# Supplementary Note: Mutational Analysis of a Nanobody Against a DUF4279 Domain-Containing Protein

The most distinctive feature of the modelled site was a tryptophan in a target loop, offering a broad aromatic face beside polar and charged neighbors. The target was a DUF4279 domain-containing protein from Alphaproteobacteria, and the binder was a nanobody (VHH). Every structure and every binding outcome described here was computed; none was measured in an experiment.

Target sequence: MVALRIFGDPLDPDEITQRLGIEPTGWARKGDTRRTASGRDVVAWSGSWRLDAGIPGDLNTQIGALLTRLPSDPSLWRELSHRYQCDVFCGLFLREGNEGTELQPQILSMLGERGLPLGLDIYGLAD

Starting nanobody sequence: QVQLQESGGGTVQPGGSLKLSCSAAPEPGYRVVGMGWFRQAPGQEREFVAGIQWFRGYTYYADSVKGRFTISRDNAMNAVYLQMNSVKAEDTAVYYCAALVALDIRDPYNVEQYWGQGTQVTVSS

Here is the predicted structure of the unmutated complex.
């Protein structure tokens, strides 16, 4: 799973949408309460804005699909990263004890040009 | 399910300090993805105080406690601490530990919020 995530205390999701020119997959304002399917309430601890890659595939496919929909202007990303916590989040679920993947140079350049850290959350078989 | 144990509550003088602790004991298959604190004074709604996310260690604070309270986690345990400094009378409340628990790690927005039983903090002269 791959997503762009932006968190802020505070953060106005509408501002982020306008600046990036794309609607988020999900968002919250600090203090927003939502009711889960199990009937529990969850209170948002911060403002957030999220855009999922929205397609299956390896990391290169998902990160590429995500970033090509986003502005490339380095000054925009520098300003956002100064005001907010921004990352490209990747959840990886190992099926075997030894697996690997390769990030293509173009994908690494797209991340680097935007100053976006790549966060890897890796789940092994023992989990 | 996730079991939460709070400790550290008590009475403190205005301007003093107090440290709250909370640990989580999740059953296998349940993933704690963040922990934090809420508080509730008599006759008031439960309000957010501070929180920390496990991934990347992002921290969040209510405006009323910024600069006075600090949240931290124990890297080796599912534990969170709230250092309360420069306490005021309005900090008097029952403090509840909260845990965010992912039910399906493939859907990071499908989390549940679990609560501790609460610990009383009283700020009095």
């Amino acid at each position: 799973m791959v997503a762009l995530r932006i968190f802020g205390d505070p953060l106005d999701p509408d501002e982020i949408t306008q600046r990036l020119g794309i609607e988020p997959t999900g968002w919250a304002r600090k203090g927003d309460t939502r009711r889960t399917a199990s009937g529990r309430d969850v209170v948002a601890w911060s403002g957030s804005w999220r855009l999922d890659a929205g397609i299956p595939g390896d990391l290169n496919t998902q990160i590429g699909a995500l970033l090509t929909r986003l502005p490339s202007d380095p000054s925009l990303w520098r300003e956002l990263s100064h005001r907010y916590q921004c990352d490209v989040f990747c959840g990886l679920f190992l099926r075997e004890g030894n697996e690997g993947t390769e990030l293509q140079p173009q994908i690494l350049s797209m991340l680097g040009e935007r100053g976006l850290p790549l966060g890897l959350d890796i789940y092994g078989l023992a989990d | 399910q996730v079991q939460l144990q709070e400790s550290g509550g008590g009475t403190v003088q205005p301007g003093g300090s107090l440290k709250l602790s909370c640990s989580a004991a999740p059953e296998p298959g349940y993933r704690v993805v963040g922990m934090g604190w809420f508080r509730q004074a008599p006759g008031q709604e439960r309000e957010f105080v501070a929180g920390i996310q496990w991934f990347r260690g992002y921290t969040y604070y209510a405006d009323s406690v910024k600069g006075r309270f600090t949240i931290s986690r124990d890297n080796a345990m599912n534990a969170v601490y709230l250092q309360m400094n420069s306490v005021k009378a309005e900090d008097t409340a029952v403090y509840y530990c909260a845990a965010l628990v992912a039910l399906d790690i493939r859907d990071p927005y499908n989390v549940e919020q679990y609560w501790g039983q609460g610990t009383q903090v009283t700020v009095s002269s």

Numbering is sequential along each chain, so nanobody positions do not follow an antibody numbering scheme. The tryptophan was target Trp45. In the starting model it was contacted by binder Phe38 and Phe48 (framework), Tyr60 (CDR2) and Leu100 (CDR3). Elsewhere, binder Arg56 formed a salt bridge with target Asp87, Phe55 lay over a patch around target Phe89 and Leu120, and Glu112 hydrogen-bonded to target Thr36 and Ser38. Each candidate below was compared with the template, meaning the best design so far; the starting nanobody was the first template.

## 1. Candidate F55Y, Y60F

Both mutations were in CDR2. Phe55 contacted target Arg5, Phe89, Gly119, Leu120 and Asp121, while Tyr60 contacted Trp45 and Ser46. Computed binding was essentially unchanged, and the template was kept. Tyr55 retained most of its contacts but lost Leu120, and Phe60 kept Ser46 but lost Trp45. Both replacements were aromatic and close in size to the originals, which probably explains the small net effect.

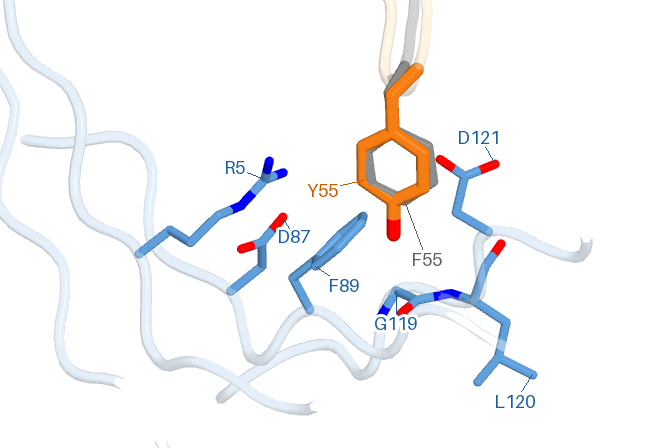
Close-up of F55Y, with the old side chain in gray, the new one in orange and target residues Arg5, Asp87, Phe89, Gly119, Leu120 and Asp121 in blue. Throughout, dashed lines are the polar contacts of just the one model drawn; only those that persist from model to model count as bonds in the text.

## 2. Candidate G51W

Gly51, in CDR2, made only marginal contact with target Trp45. The mutation put the largest natural side chain in place of the smallest. The modelled interface deteriorated sharply, and the template stood. The candidate gave no reliable docked arrangement, so its individual contacts could not be interpreted. The likely reason was bulk: a position filled by glycine may have had no room for an indole ring.

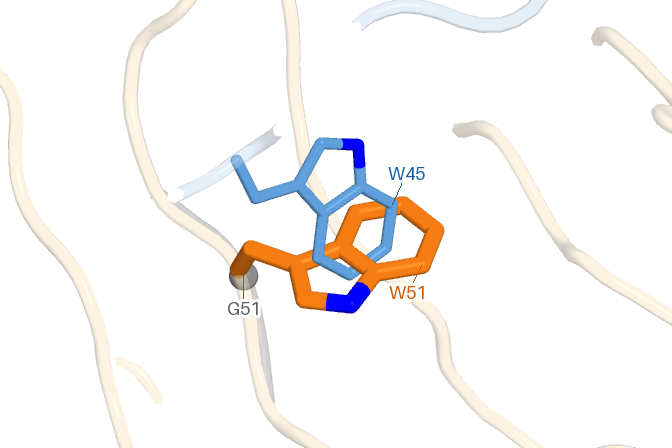
Close-up of G51W laid onto the earlier design's pose, with target residue Trp45.

## 3. Candidate Y58F, R106K

Tyr58 in CDR2 touched target Phe7 and Gln85; Arg106 in CDR3 lay against target Phe93. The mutations removed a hydroxyl from the first and exchanged one positive side chain for another at the second. The modelled interface neither improved nor deteriorated appreciably, so neither mutation was carried forward. Phe58 kept Gln85 but not Phe7, and Lys106 stayed on Phe93. Binder Gln1 gained a hydrogen bond to target Arg40, and the backbone of Val111 gained one to target Arg34. Retained aromaticity and charge plausibly accounted for the tolerance, although the pair was not separated.

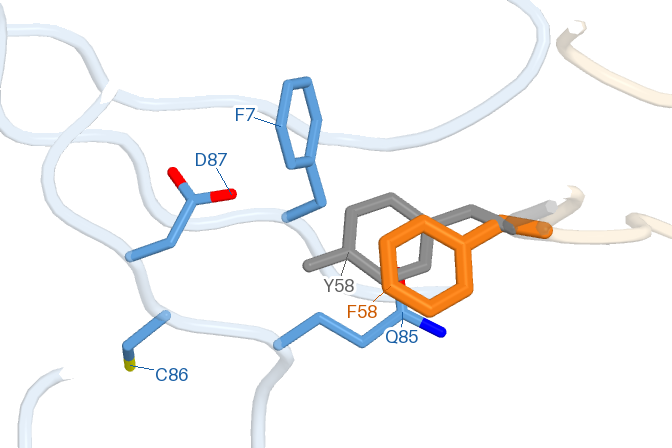
Close-up of Y58F, with target residues Phe7, Gln85, Cys86 and Asp87.

## 4. Candidate Y109F

Tyr109, in CDR3, contacted target Arg50 and hydrogen-bonded to target Arg34 through its backbone, not its side chain. Removing the hydroxyl left computed binding about level, and the template remained in place. Phe109 touched target Met1, Ala3, Arg5, Arg50 and Phe89, but the backbone hydrogen bond was no longer present. The hydroxyl had made no recorded hydrogen bond of its own, so its loss was probably of little consequence.

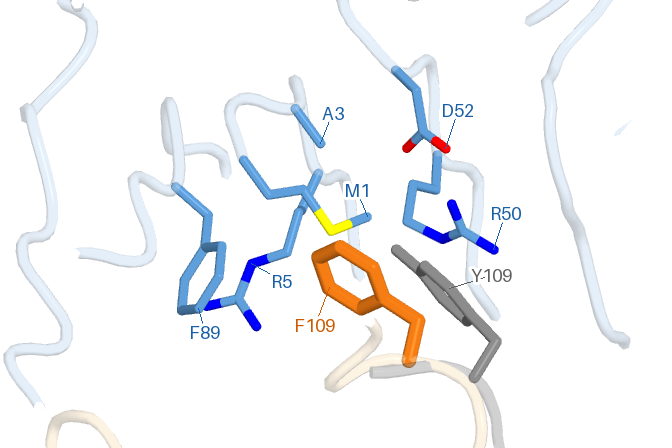
Close-up of Y109F, with target residues Met1, Ala3, Arg5, Arg50, Asp52 and Phe89.

## 5. Candidate Y60M

This mutation returned to CDR2 position 60, where Tyr60 met target Trp45 and Ser46. It replaced a rigid aromatic ring with a flexible, nonpolar chain. The modelled interface improved, and Met60 was carried into the template. Met60 touched the same two target residues. Binder Lys66 also moved out of range of the like-charged target Lys30, but the same change had accompanied candidates that brought no gain. A flexible thioether may simply have suited the tryptophan surface better, though the contact list alone did not show why.

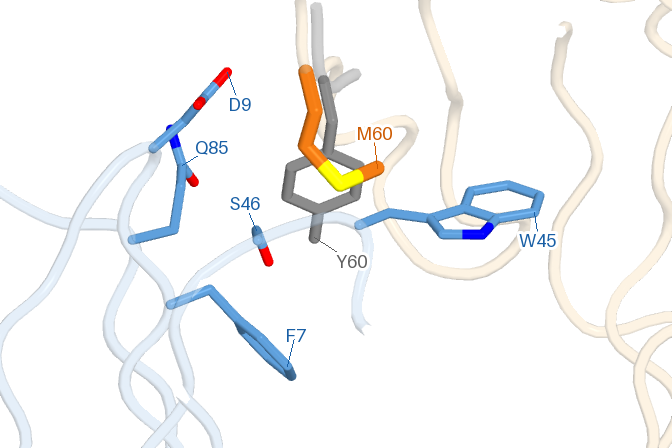
Close-up of Y60M, with target residues Phe7, Asp9, Trp45, Ser46 and Gln85.

## 6. Candidate M60Q

Met60, now part of the template, contacted target Trp45 and Ser46. The mutation kept a similar length but ended the chain in a polar amide. Computed binding went down, and Met60 was retained. Gln60 formed a hydrogen bond with Ser46 but lost its contact with Trp45. The new polar interaction apparently did not repay the loss of nonpolar contact with the aromatic ring.

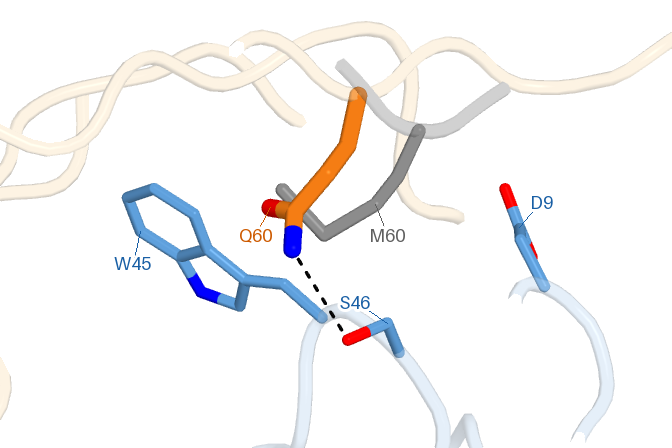
Close-up of M60Q, with target residues Asp9, Trp45 and Ser46.

## 7. Candidate R106L

Arg106 in CDR3 lay against target Phe93. Leucine at this position offered a shorter, uncharged side chain. The mutation was expected to hurt binding, and arginine stayed in the template. Leu106 still touched Phe93, so the contact itself was not what had been lost. A likely factor was the positive charge, which can interact favorably with an aromatic ring and which the earlier lysine had preserved.

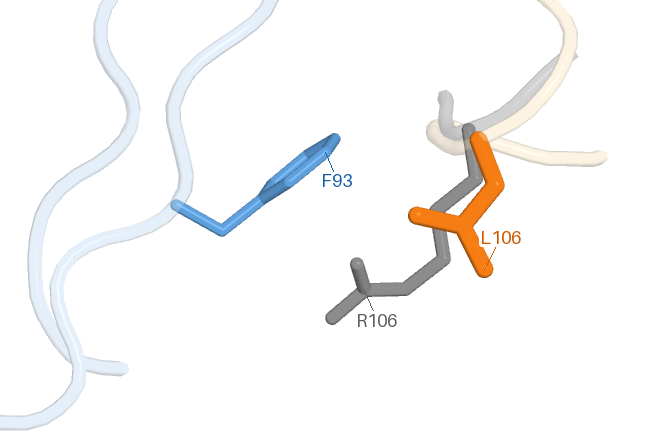
Close-up of R106L, with target residue Phe93.

## 8. Candidate G36Y

Gly36, in CDR1, sat at the edge of target Trp45 and made little contact with it. The mutation introduced a large aromatic side chain. The result was a severe deterioration of the modelled interface, and the template was unchanged. No dependable placement of the nanobody emerged, so no new contacts could be read from the model. Crowding was again the simplest inference, since glycine has no side chain to make way for the ring.

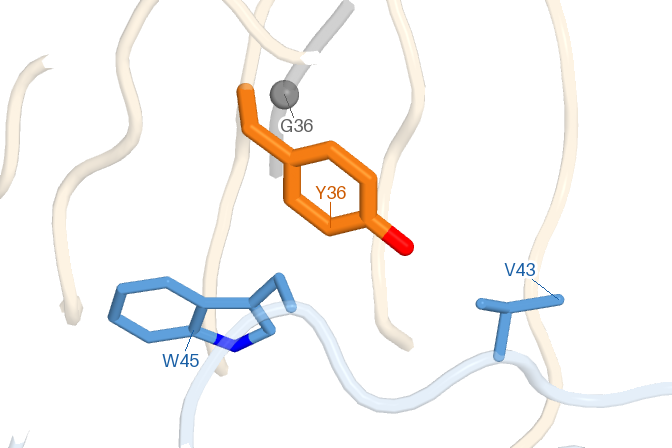
Close-up of G36Y, with target residues Val43 and Trp45.

## 9. Candidate L100T, Y109I

Both mutations were in CDR3. Leu100 contacted target Trp45, and Tyr109 contacted target Met1, Arg5 and Arg50. Computed binding fell steeply, and the template was kept. Thr100 scarcely reached Trp45, while Ile109 kept only Arg50. Both side chains were smaller than those they replaced, which fits the shrunken contacts, but the model could not divide the loss between the two positions.

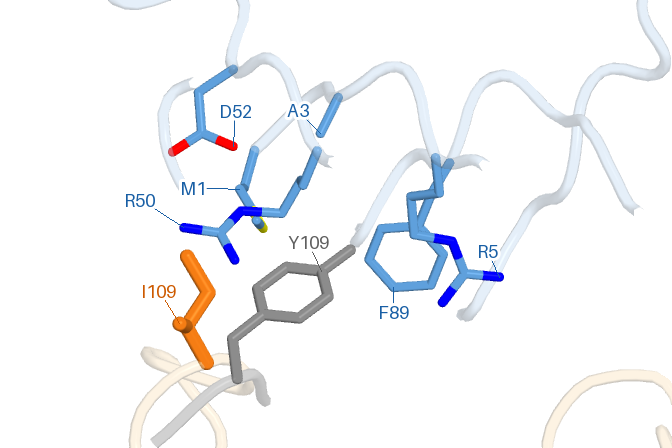
Close-up of Y109I, with target residues Met1, Ala3, Arg5, Arg50, Asp52 and Phe89.

## 10. Candidate F55Y, P108A

F55Y reappeared here with a different partner. Phe55 covered target Arg5, Phe89, Gly119, Leu120 and Asp121; Pro108, in CDR3, touched target Met1. The modelled interface deteriorated, and neither mutation entered the template. Tyr55 gained hydrogen bonds to Asp87 and to the backbone of Gly119, but lost contact with Leu120 and Asp121. Ala108 had no lasting target contact. The extra hydrogen bonds did not rescue the pair, and the contacts did not show which mutation was responsible.

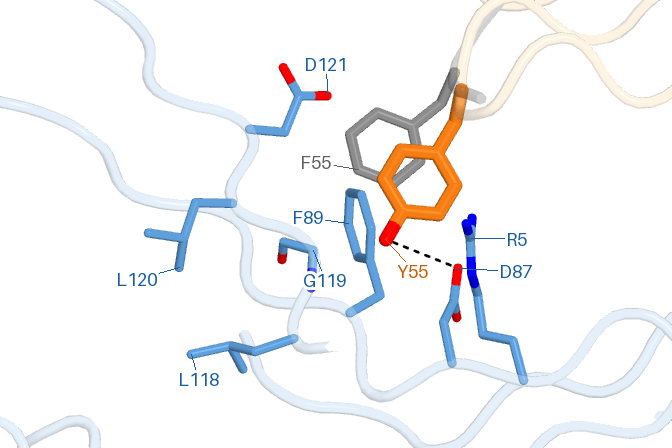
Close-up of F55Y, with target residues Arg5, Asp87, Phe89, Leu118, Gly119, Leu120 and Asp121.

## 11. Candidate Y114F

Tyr114, near the end of CDR3, lay against target Arg40. The mutation removed its hydroxyl and kept the ring. Computed binding went up, and Phe114 joined the template. Phe114 held the same contact with Arg40, while neighboring Glu112 lost its own packing there. The tyrosine hydroxyl had no recorded partner on the target, so it was probably dispensable; the contacts did not otherwise explain the gain.

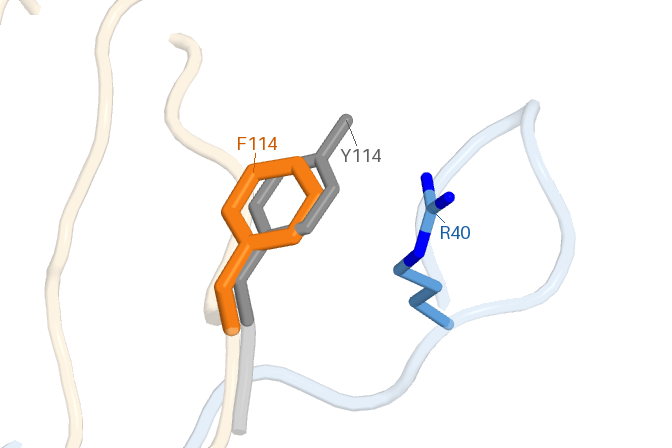
Close-up of Y114F, with target residue Arg40.

## 12. Candidate L100K, I105M

These two CDR3 mutations affected separate parts of the site. Leu100 contacted target Trp45, and Ile105 contacted target Phe93 and Tyr123. The modelled interface improved, and both mutations were carried forward. Lys100 stayed on Trp45 and its side chain added a hydrogen bond to the backbone of target Val43. Met105 kept both aromatic contacts, while Met60 lost a contact with target Asp9. The added hydrogen bond was a plausible contributor, but the gain belonged to the pair.

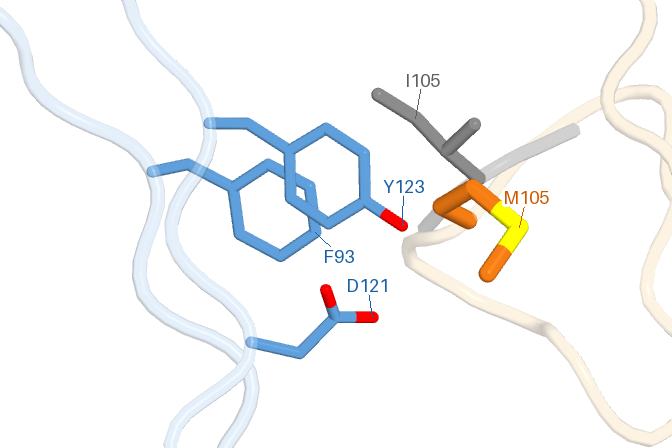
Close-up of I105M, with target residues Phe93, Asp121 and Tyr123.

## 13. Candidate Q113N

Gln113 in CDR3 touched target Val42 and Trp45, and its side chain hydrogen-bonded to the backbone of target Val43. Asparagine carries the same amide on a chain one carbon shorter. The change was expected to hurt binding badly, and glutamine was retained. The model did not settle on a trustworthy arrangement, leaving no new contacts to compare. Reach was the probable difference, because the chemical group itself was unchanged.

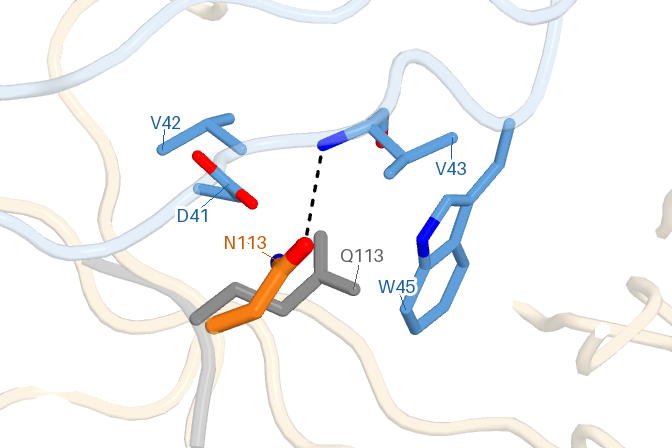
Close-up of Q113N, with target residues Asp41, Val42, Val43 and Trp45.

## 14. Candidate M60Y, M105K

Met60 in CDR2 contacted target Trp45 and Ser46, and Met105 in CDR3 contacted target Phe93 and Tyr123. The first mutation restored the starting residue; the second introduced a positive charge. Computed binding went down, and both methionines stayed. Tyr60 kept only Ser46. Lys105 touched Tyr123 and Asp127 and hydrogen-bonded to the backbone of Asp127, but lost Phe93. Binder Ala98 and Gln113 also lost contact with Trp45. Weaker coverage of the tryptophan was a reasonable explanation, although this pair alone could not assign the cost.

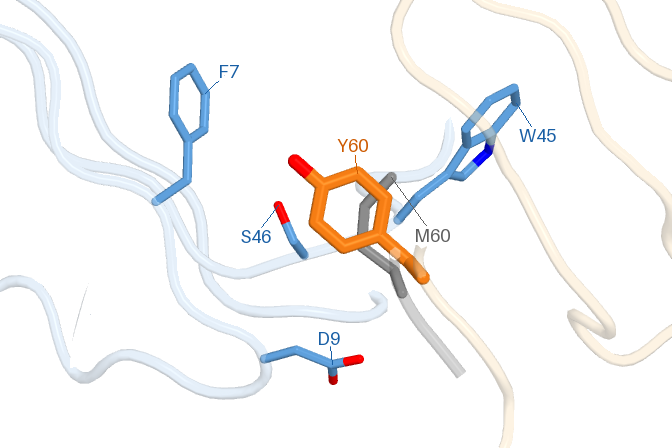
Close-up of M60Y, with target residues Phe7, Asp9, Trp45 and Ser46.

## 15. Candidate M105K

Here the CDR3 mutation was tested alone, again replacing Met105 and its contacts with target Phe93 and Tyr123. Computed binding held steady, and methionine remained in the template. Lys105 kept both aromatic contacts, touched target Asp127 and hydrogen-bonded to its backbone. The long lysine chain could evidently serve both aromatic neighbors and a polar one. Because this mutation alone was neutral, the previous candidate's decline probably depended on M60Y.

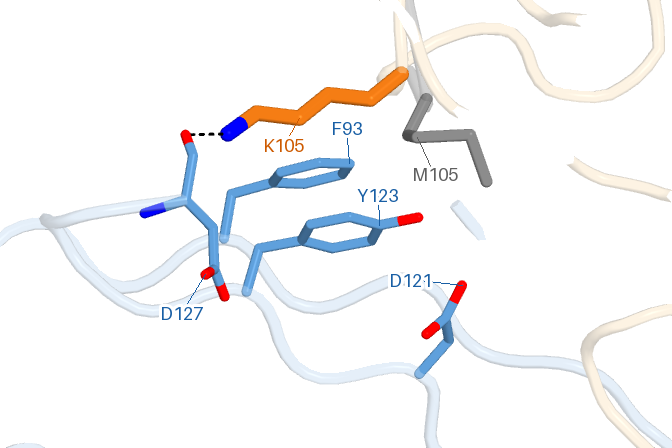
Close-up of M105K, with target residues Phe93, Asp121, Tyr123 and Asp127.

## 16. Candidate P108L, N110D

In this template, CDR3 Pro108 had no steady contact with the target, and nearby Asn110 only grazed target Arg34. The mutations added a larger nonpolar side chain and a negative charge. The modelled interface deteriorated, and the template was left as it was. Leu108 reached target Phe89 and Tyr123, whereas Asp110 held no lasting contact. The gained contacts therefore did not explain the decline, and the two mutations were not separated.

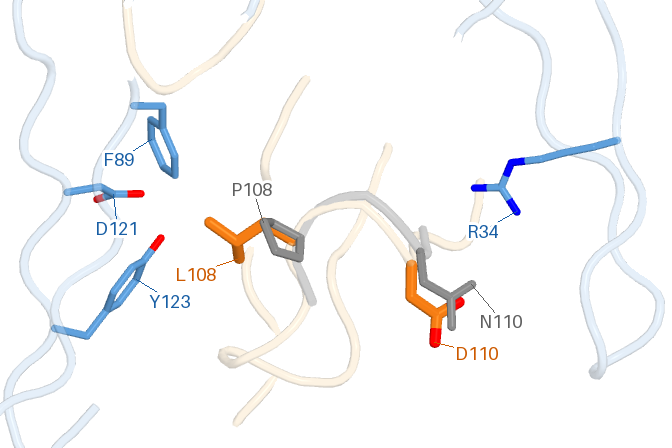
Close-up of P108L and N110D, with target residues Arg34, Phe89, Asp121 and Tyr123.

## 17. Candidate R56Y

Arg56 in CDR2 formed a salt bridge with target Asp87, and its side chain hydrogen-bonded to the backbone of target Cys86. Tyrosine supplied an aromatic ring but no positive charge. Computed binding dropped heavily, and arginine was kept. Tyr56 made only slight contact with target Arg5, Asp87 and Gly119. The loss of charge pairing with Asp87 was the most direct explanation.

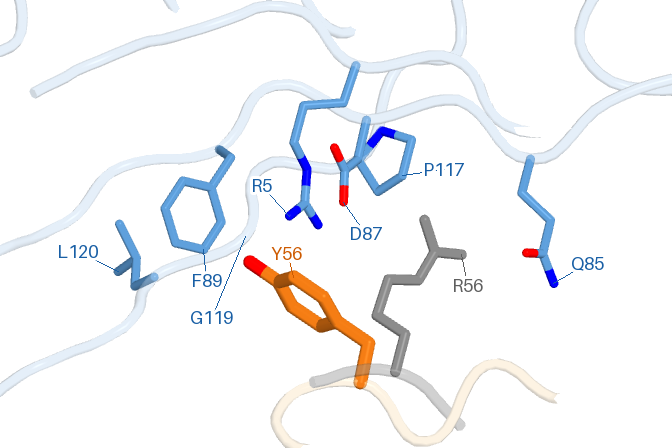
Close-up of R56Y, with target residues Arg5, Gln85, Asp87, Phe89, Pro117, Gly119 and Leu120.

## 18. Candidate F114Y

This mutation reversed the earlier change in CDR3, restoring the hydroxyl to a ring that lay against target Arg40. The modelled interface was effectively unchanged, and Phe114 stayed in the template. Tyr114 kept the Arg40 contact. The shared aromatic ring probably mattered more than the hydroxyl, and the earlier advantage of phenylalanine should be treated as uncertain.

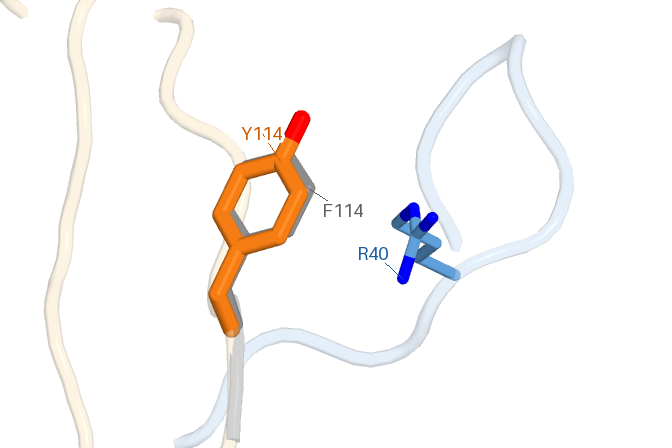
Close-up of F114Y, with target residue Arg40.

## Final design

The best design carried Y60M, Y114F, L100K and I105M. Its modelled interface was far better than that of the starting nanobody, and its predicted pose was confident.

Final nanobody sequence: QVQLQESGGGTVQPGGSLKLSCSAAPEPGYRVVGMGWFRQAPGQEREFVAGIQWFRGYTMYADSVKGRFTISRDNAMNAVYLQMNSVKAEDTAVYYCAAKVALDMRDPYNVEQFWGQGTQVTVSS

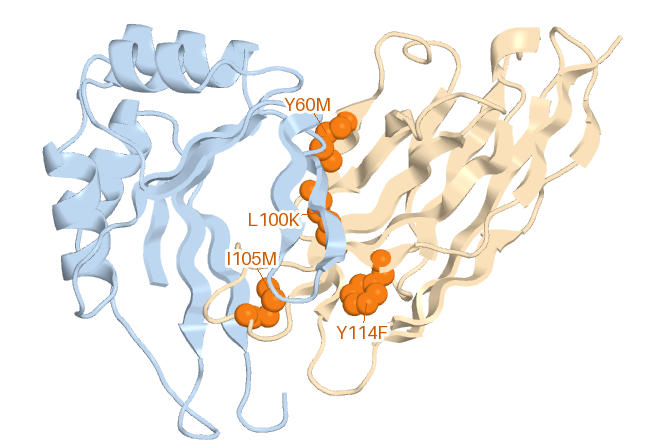
The whole final complex, with the target in pale blue, the binder in pale orange and the side chains that differ from the start shown as orange spheres.

## What this target wants from a binder

The predictions favored close coverage of target Trp45. Binder position 60 called for a flexible, nonpolar side chain: methionine did better than tyrosine or glutamine. Position 100 suited lysine, which combined contact with Trp45 and a hydrogen bond to Val43, though its benefit was seen only alongside I105M. Position 113 needed glutamine's full reach. Glycine was strongly preferred at 36 and 51, where large aromatic residues were expected to be highly damaging.

Charge mattered most clearly at position 56, where arginine paired with target Asp87. Position 106, beside target Phe93, favored arginine over leucine, and lysine appeared tolerable in a pair. Glu112, which in the final model bonded to target Thr36, Ser38 and Arg40, looked well matched but was never varied.

Aromatic residues suited position 114, with little to choose between phenylalanine and tyrosine, and position 109, where phenylalanine was neutral and isoleucine appeared only in a strongly unfavorable pair. Position 105 accepted methionine or lysine. At 55, phenylalanine remained the safer choice, since tyrosine gave mixed results in pairs. Proline at 108 was likewise best left alone, although neither replacement was tested singly. Overall, the predictions advised against crowding the glycines, shortening Gln113, removing the charge at 56, or trading contact with Trp45 for an isolated hydrogen bond.